# Swapping side chains on a nanobody against thiopurine S-methyltransferase

The target is thiopurine S-methyltransferase from Bacteroidota: MNTFLSADYWNERYKKEETGWDIGYVSTPLKTYIDQLTGKDIRILIPGGGNSYEAAYLLEKGFSNITVIDIAPVVAERLNTQFRDYGNRIQVICGDFFALTGSYNLILEQTFFCAIDPSLREAYAEKMQQLLNPGGKLVGLLFNRSFDNNPPFGGDEKEYSNLFTPFFQIQIMEPSYNSIPQRAGSELFVILQKDKENV

The starting nanobody, numbered sequentially like the target: QVQLQESGGGLEQPGGSLRLSCATSGVTGRLYATGWYRQAPGKQRELVATFYSSGRTNYADFVEGRFTISRDNAKNTVYLQMNGLRPEDTAVYYCHALIYDRSRGNIERYWGQGTQVTVSS

Folding the sequences together gives this model.
């Protein structure tokens, strides 16, 4: 019980390459979103980074203020090795997302929300709001289905709207039109914005 | 020193009812959520219901409106009212709580010992 979804649990799954959600490249919806961004020095957080193809893509596109956090030590070591030549443009943190502090303009979410215990979902939403600067955005993909085996943990549009509305203005929550073939029809693309200080 | 004590499990017939209780003690930090998991023989542990500190609740799809989670703040006790019981509800039911630990700067998870629910015809 105590090891389920722990650092040890995830570290062992990555060591054994039991990562069935890993598609080997940046998801199409997030790639499309990233391609529209112009500010290359905005502070970007990628929680539960895994093999973090999004971080690699951001670096290739010239982004220079990237933080990846993952609870699994093997992931952090692999990413540090992979990105060693990029210097201070990327920081890799091995740690608990819920203990993270800082301020970011953009958080990219894919396959992290579905990997955490659902009883932590309100804590997730609160932490995401705390980590964002005013007007900052949480952008990502959430599963719009249930699963027989957990993780991943699923959900639906009604549950997510109820969860996030106390913390964010929901700008977009809709079926993903750019989903990869393996996930077509099962994901929602979301853009959640923290309130701006000035109205 | 956080302790969770479950009670209320037992044997019941299909269509019957049980009420599980989880008394919490030793809480010194912010409580984020309490809830119930269950584990049937040979199955993975699965979330049944969550009572968030906001007062909002969430249920697994298999509950299908049959169970209700509630909290009595005066008694520091969370309840799971289980109606319309089915043989597939047979499992050990675990209470858990998510509580902020200021010294570690994180949210810690605490489990009860579990209480057996058996539904047989």
């Amino acid at each position: 019980m105590n090891t389920f979804l722990s650092a040890d649990y995830w570290n062992e799954r990555y060591k054994k390459e039991e990562t069935g959600w890993d598609i080997g490249y940046v998801s199409t919806p997030l790639k499309t979103y990233i391609d529209q961004l112009t500010g290359k020095d905005i502070r970007i957080l990628i929680p539960g980074g895994g093999n973090s193809y999004e971080a690699a893509y951001l670096l290739e596109k010239g982004f220079s203020n990237i933080t990846v956090i993952d609870i699994a030590p093997v992931v952090a070591e692999r990413l540090n090795t992979q990105f060693r030549d990029y210097g201070n443009r990327i920081q890799v943190i091995c740690g608990d997302f819920f203990a993270l502090t800082g301020s970011y303009n953009l958080i990219l979410e894919q396959t992290f929300f579905c990997a955490i215990d659902p009883s932590l979902r309100e804590a997730y939403a609160e932490k995401m709001q705390q980590l964002l600067n005013p007007g900052g955005k949480l952008v990502g993909l959430l599963f719009n289905r249930s699963f027989d085996n957990n993780p991943p943990f699923g959900g639906d549009e009604k549950e997510y709207s109820n969860l996030f509305t106390p913390f964010f203005q929901i700008q977009i929550m809709e079926p993903s039109y750019n989903s990869i073939p393996q996930r077509a029809g099962s994901e929602l693309f979301v853009i959640l914005q923290k309130d701006k200080e000035n109205v | 020193q956080v302790q969770l004590q479950e009670s209320g499990g037992g044997l019941e017939q299909p269509g019957g009812s049980l009420r599980l209780s989880c008394a919490t003690s030793g809480v010194t930090g912010r409580l984020y959520a309490t809830g119930w998991y269950r584990q049937a023989p040979g199955k993975q542990r699965e979330l049944v219901a969550t009572f968030y500190s906001s007062g909002r609740t969430n249920y697994a799809d298999f509950v299908e409106g049959r169970f209700t989670i509630s909290r009595d703040n005066a008694k520091n006790t969370v309840y799971l009212q289980m109606n319309g019981l089915r043989p597939e509800d047979t499992a050990v039911y675990y209470c858990h709580a998510l509580i902020y630990d200021r010294s570690r700067g994180n949210i810690e998870r605490y489990w009860g010992q579990g209480t057996q629910v058996t539904v047989s015809s």

All structures and outcomes here are computed predictions, and none has been checked by experiment.

## 1. Y52→E and N106→D

The first design pairs Y52→E in CDR2 with N106→D in CDR3, and the modelled interface deteriorates sharply. In the starting nanobody, Y52 hydrogen-bonds to the backbone of target P118 and rests against S119 and E122, while N106 only grazes target D96. The variant has no reliable pose. Each swap puts a negative charge near an acidic target residue, so either could cause repulsion. The starting design remains the running best.

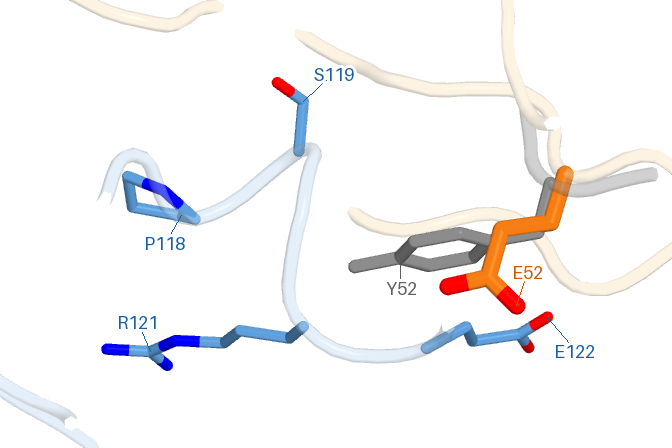
Y52→E on the earlier pose, with the old side chain gray, the new one orange, and target P118, S119, R121 and E122 blue. Throughout, dashed lines are the polar contacts of just the one model drawn; the text goes by what most predictions agree on, which may be fewer bonds.

## 2. R109→K

With R109→K in CDR3, the modelled interface deteriorates. The arginine lies against target D117 and forms a salt bridge with it, whereas the lysine version cannot be placed with confidence. Lysine keeps the charge, so a positive charge alone is apparently not what this position needs. The swap is dropped.

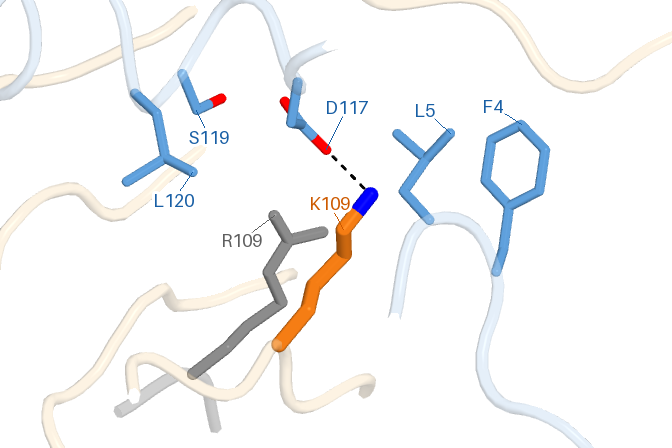
R109→K, with target D117, S119 and L120 among the residues drawn.

## 3. G105→N and N106→T

Two neighbouring CDR3 swaps, G105→N and N106→T, improve the modelled interface greatly. Position 105 only brushes target A99, before and after. At 106, threonine turns a glancing contact with target D96 into a hydrogen bond, a natural role for a hydroxyl beside a carboxylate. That bond is the visible gain, although this design cannot separate the two swaps. Both enter the running best.

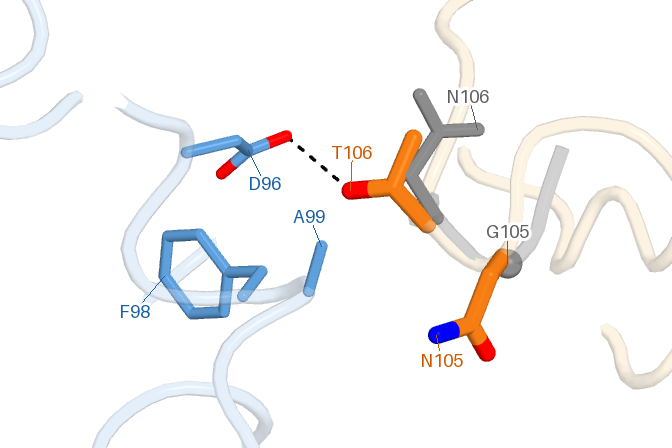
N106→T and G105→N beside target D96, F98 and A99.

## 4. R109→S

The modelled interface improves with R109→S, and the serine is carried forward. It gives up arginine's salt bridge to target D117 and makes no lasting contact of its own, but the binder's framework residue Y37 now packs against D117. Perhaps a short side chain leaves room for Y37 that neither arginine nor lysine allows. An exposed salt bridge can be worth less than it looks, because both partners must shed water to form it.

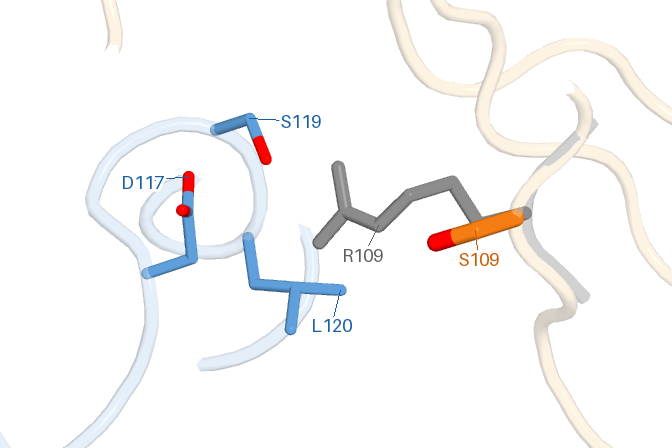
R109→S near target D117, S119 and L120.

## 5. Y52→S and N58→S

Combining Y52→S and N58→S in CDR2 makes the modelled interface deteriorate severely. In the running best, N58 makes only faint contact with target P118 and E159, while Y52 supplies both packing and a backbone hydrogen bond. The double serine finds no dependable pose. Losing the ring is the likelier cause, though the swaps are not tested apart, and neither is kept.

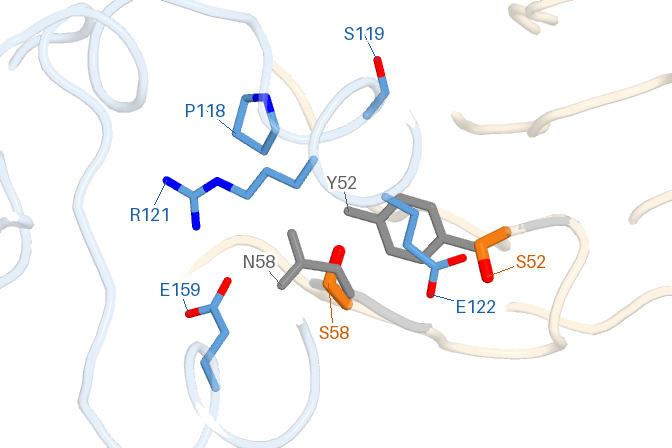
Y52→S and N58→S on the earlier pose, with target P118, S119, R121, E122 and E159.

## 6. Y52→R

Y52→R comes alone, and the modelled interface deteriorates steeply. Arginine could in principle pair with target E122, but no convincing pose emerges. A flexible, charged chain seems a poor substitute for a flat ring that lies against target S119 and E122 while bonding to the P118 backbone. Y52 stays.

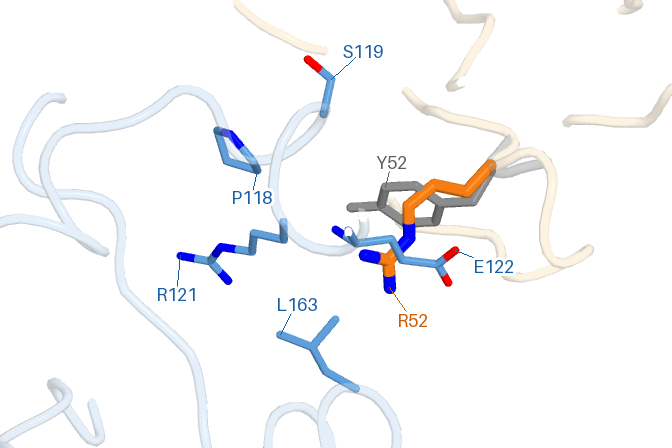
Y52→R on the earlier pose, among target P118, S119, R121, E122 and L163.

## 7. T106→N

T106→N restores the original residue, and the modelled interface deteriorates heavily. Threonine hydrogen-bonds to target D96 and packs against A99, while asparagine holds no stable contact. Farther away, binder R56 loses its packing on target P166, and binder I107 loses L120.

Because N105 is still present, this swap isolates the value of T106. Its compact, branched side chain may steady the loop as well as supply a hydroxyl. The running best keeps it.

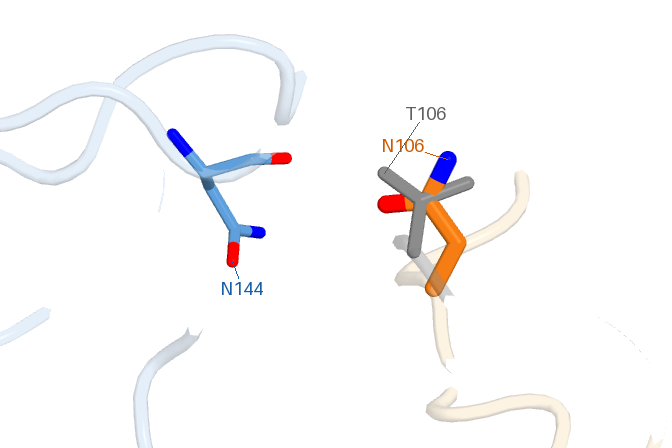
T106→N with the old binder laid onto the new pose, and target N144 drawn.

## 8. A33→D and L98→Y

Under A33→D in CDR1 and L98→Y in CDR3, the modelled interface deteriorates badly. Binder A33 just reaches target S119, and L98 packs against S119 and L120. The variant's placement is uncertain. An aspartate could be costly to bury here, or the tyrosine could fit poorly, and the pair does not tell us which. Both are discarded.

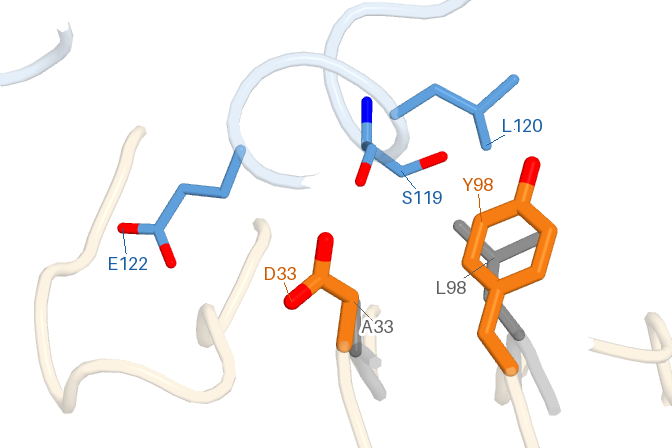
L98→Y and A33→D on the earlier pose, near target S119, L120 and E122.

## 9. N58→Y and H96→S

N58→Y in CDR2, together with H96→S at the base of CDR3, improves the modelled interface. The tyrosine packs against target P118, which asparagine hardly reached, and aromatic rings often sit well on proline. Binder position 96 goes from skimming target S119 to having no persistent contact, and binder R56 loses its packing on target P166. The new ring is a plausible source of the gain, but removing the histidine may also help. This design becomes the running best.

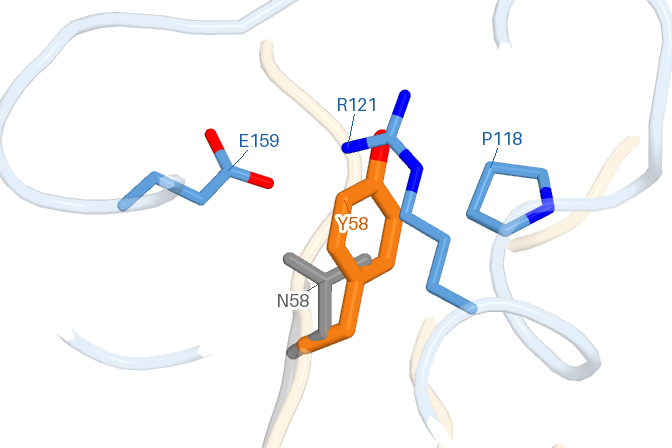
N58→Y beside target P118, R121 and E159.

## 10. Y52→N and I107→S

The modelled interface deteriorates drastically when Y52→N is paired with I107→S. In CDR3, I107 packs against target F98 and L120, a hydrophobic patch that a small polar serine is ill suited to cover. Asparagine at 52 likewise lacks tyrosine's reach and broad face. No trustworthy pose remains, either loss could be responsible, and the pair is set aside.

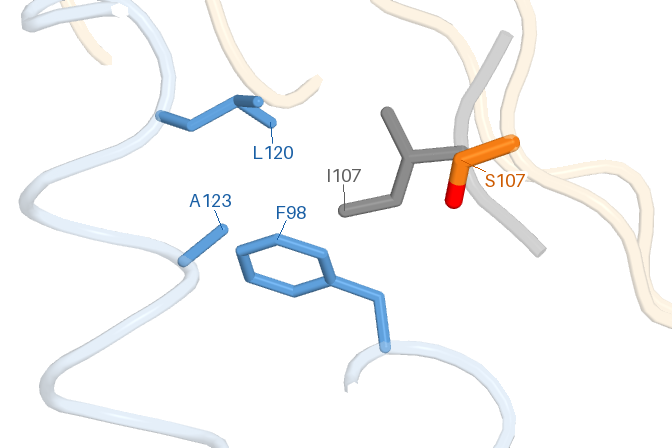
I107→S on the earlier pose, facing target F98, L120 and A123.

## 11. L98→W

L98→W leaves the modelled interface essentially unchanged in quality. Tryptophan keeps leucine's packing against target S119 and L120 and extends it to D117. Target S119 also gains packing from binder A33 and a hydrogen bond from binder T50. There is evidently room for a larger hydrophobic group, though the contacts do not explain why these additions bring no benefit. The running best retains leucine.

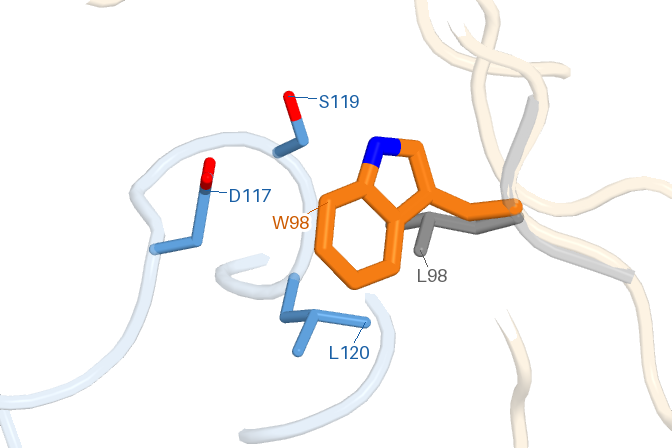
L98→W against target D117, S119 and L120.

## 12. Y52→H and N105→S

With Y52→H and N105→S, the modelled interface deteriorates dramatically. The nanobody shifts on the target, and neither new residue keeps a stable contact. N105 had only brushed target F98 and A99, so suspicion falls mainly on position 52, where histidine's shorter ring may be unable to reproduce tyrosine's bond to the target P118 backbone. Neither swap is adopted.

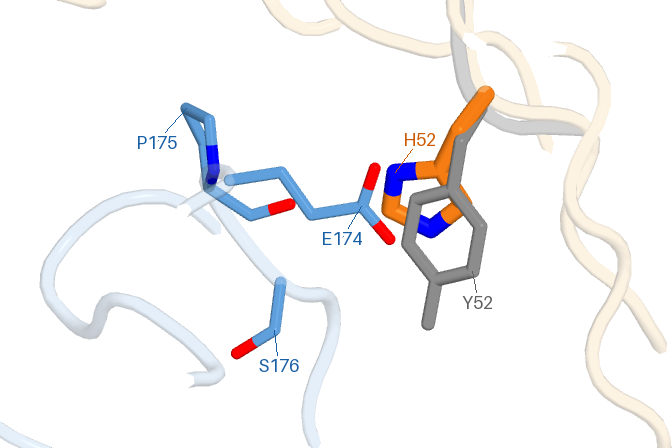
Y52→H with the old binder laid onto the new pose, near target E174, P175 and S176.

## 13. Y52→I

The single swap Y52→I causes a large deterioration in the modelled interface. Isoleucine is hydrophobic, but it has neither a flat face for target S119 and E122 nor a polar tip for the P118 backbone, and the pose becomes unreliable. Hydrophobicity alone does not appear to be enough, so tyrosine remains.

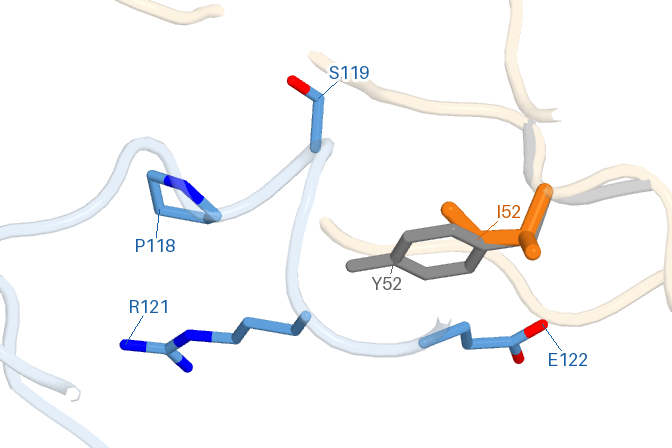
Y52→I on the earlier pose, with target P118, S119, R121 and E122.

## 14. Y58→N and T106→Y

This design combines Y58→N with T106→Y, and its modelled interface deteriorates sharply. The swaps remove the ring that sits on target P118 and the threonine that bonds to target D96, and the binder has no clear placement. Tyrosine at 106 still has a hydroxyl, but carries it much farther from the backbone, probably too far for the same bond. Both swaps may contribute, and the running best stands.

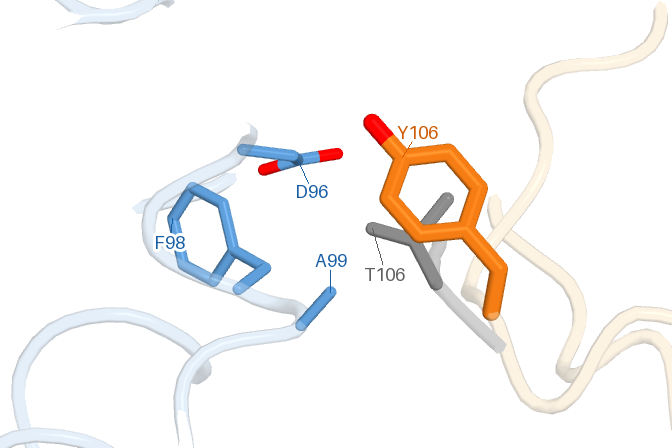
T106→Y on the earlier pose, beside target D96, F98 and A99.

## 15. Y52→F and S54→G

Y52→F and S54→G, both in CDR2, make the modelled interface deteriorate severely. Y52 bonds to the target P118 backbone and S54 to target E122. The new residues lack both hydroxyls, and no credible pose is found even though the ring survives. This suggests that polar contacts matter here, although it cannot single out one bond, and glycine may also loosen the loop. The pair is dropped.

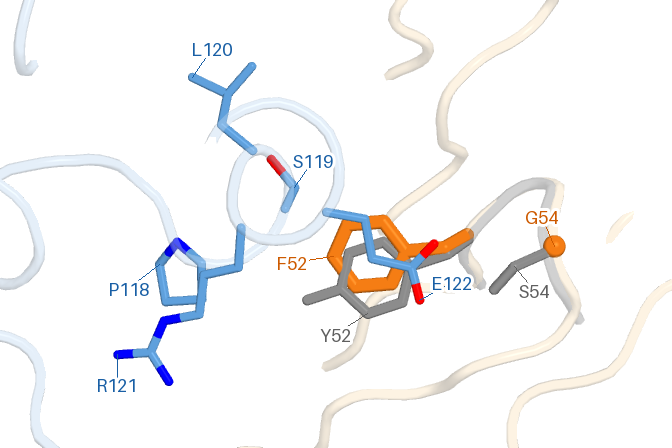
Y52→F and S54→G on the earlier pose, along target P118 to E122.

## 16. I107→W

After I107→W, the modelled interface deteriorates steeply. Isoleucine fits against target F98 and L120, but with tryptophan the pose is in doubt. Both side chains are hydrophobic, so size or shape is the probable obstacle. Unlike binder position 98, this one does not seem to accommodate a bulky double ring, and I107 stays.

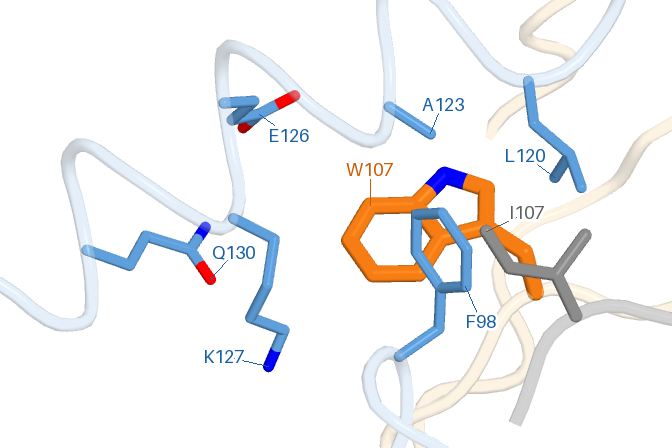
I107→W with target F98, L120, A123, E126, K127 and Q130.

## 17. L98→R and T106→Y

The modelled interface deteriorates heavily with L98→R and T106→Y. Arginine brings a charge to where leucine packed against target S119 and L120, and tyrosine again replaces the short hydrogen-bonding partner of target D96. The design cannot be positioned reliably. Since the other design containing Y106 also fares poorly, arginine's share of the damage is unclear. Neither is carried forward.

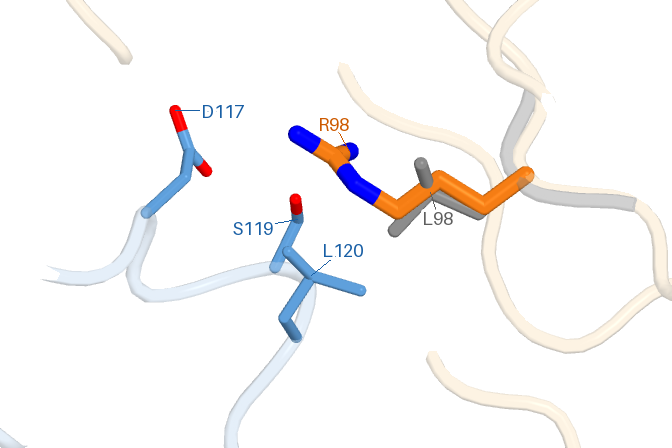
L98→R on the earlier pose, near target D117, S119 and L120.

## 18. S54→D and T106→F

Pairing S54→D with T106→F brings a major deterioration in the modelled interface. Binder S54 and T106 hydrogen-bond to target E122 and D96, respectively. Aspartate would probably repel the glutamate, and phenylalanine's side chain has no donor to offer D96. Either could explain the lack of a settled pose, and the running best is unchanged.

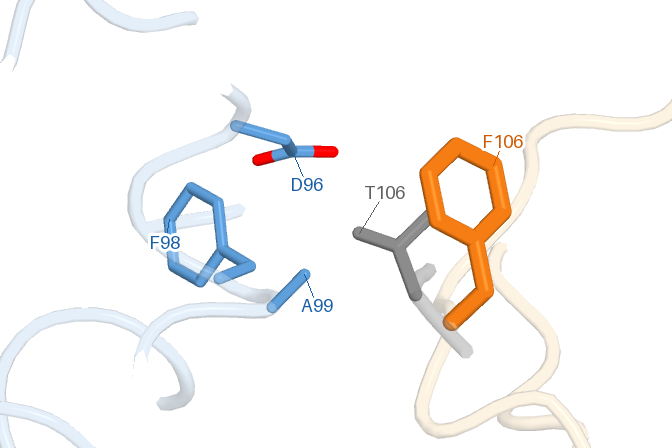
T106→F on the earlier pose, with target D96, F98 and A99.

## The best design overall

Design 9 is the overall best, carrying N58→Y, H96→S, G105→N, N106→T and R109→S. Its modelled interface is confidently predicted and greatly improved over the start.

Its sequence: QVQLQESGGGLEQPGGSLRLSCATSGVTGRLYATGWYRQAPGKQRELVATFYSSGRTYYADFVEGRFTISRDNAKNTVYLQMNGLRPEDTAVYYCSALIYDRSRNTIESYWGQGTQVTVSS

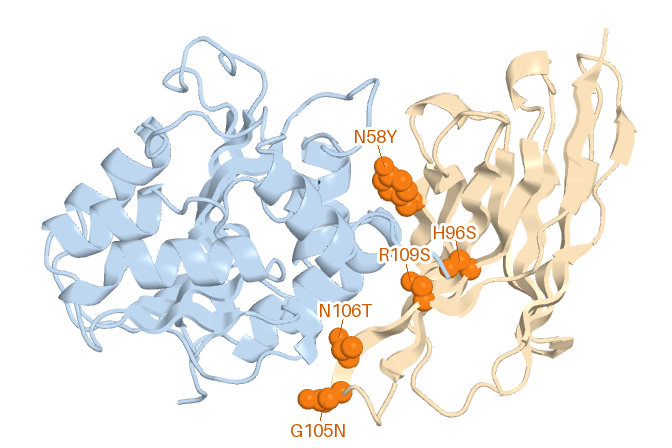
The final complex, with the target pale blue, the binder pale orange and the side chains that differ from the start as orange spheres.

## What this target wants

The predictions favor a binder centred on the target's helical stretch from P118 to E126. Binder Y52 offers it both a ring and a backbone hydrogen bond, and every design that replaces this residue deteriorates greatly, including two that change nothing else. Binder L47, T50 and Y58 pack around target P118 and S119, while Y32 covers A123. At the framework edge, binder Q44 reaches target F4 and the N150 backbone.

The target's acidic residues are best met with hydrogen-bond donors or positive charges: S54 and R56 for E122, R30 for E126, Y37 for D117, and the compact T106 for D96. Position 109 is the exception, where a small serine is favored over arginine or lysine.

The hydrophobic patch at target F98 and L120 suits a medium-sized branched residue, binder I107. Nearby, binder position 98 takes leucine or tryptophan about equally well.

The predictions argue against replacing Y52, putting tryptophan at 107, or returning to asparagine at 106. Less certainly, since the evidence comes from paired swaps, they also discourage aromatic rings at 106, a small polar residue at 107, and new negative charges facing this acidic surface.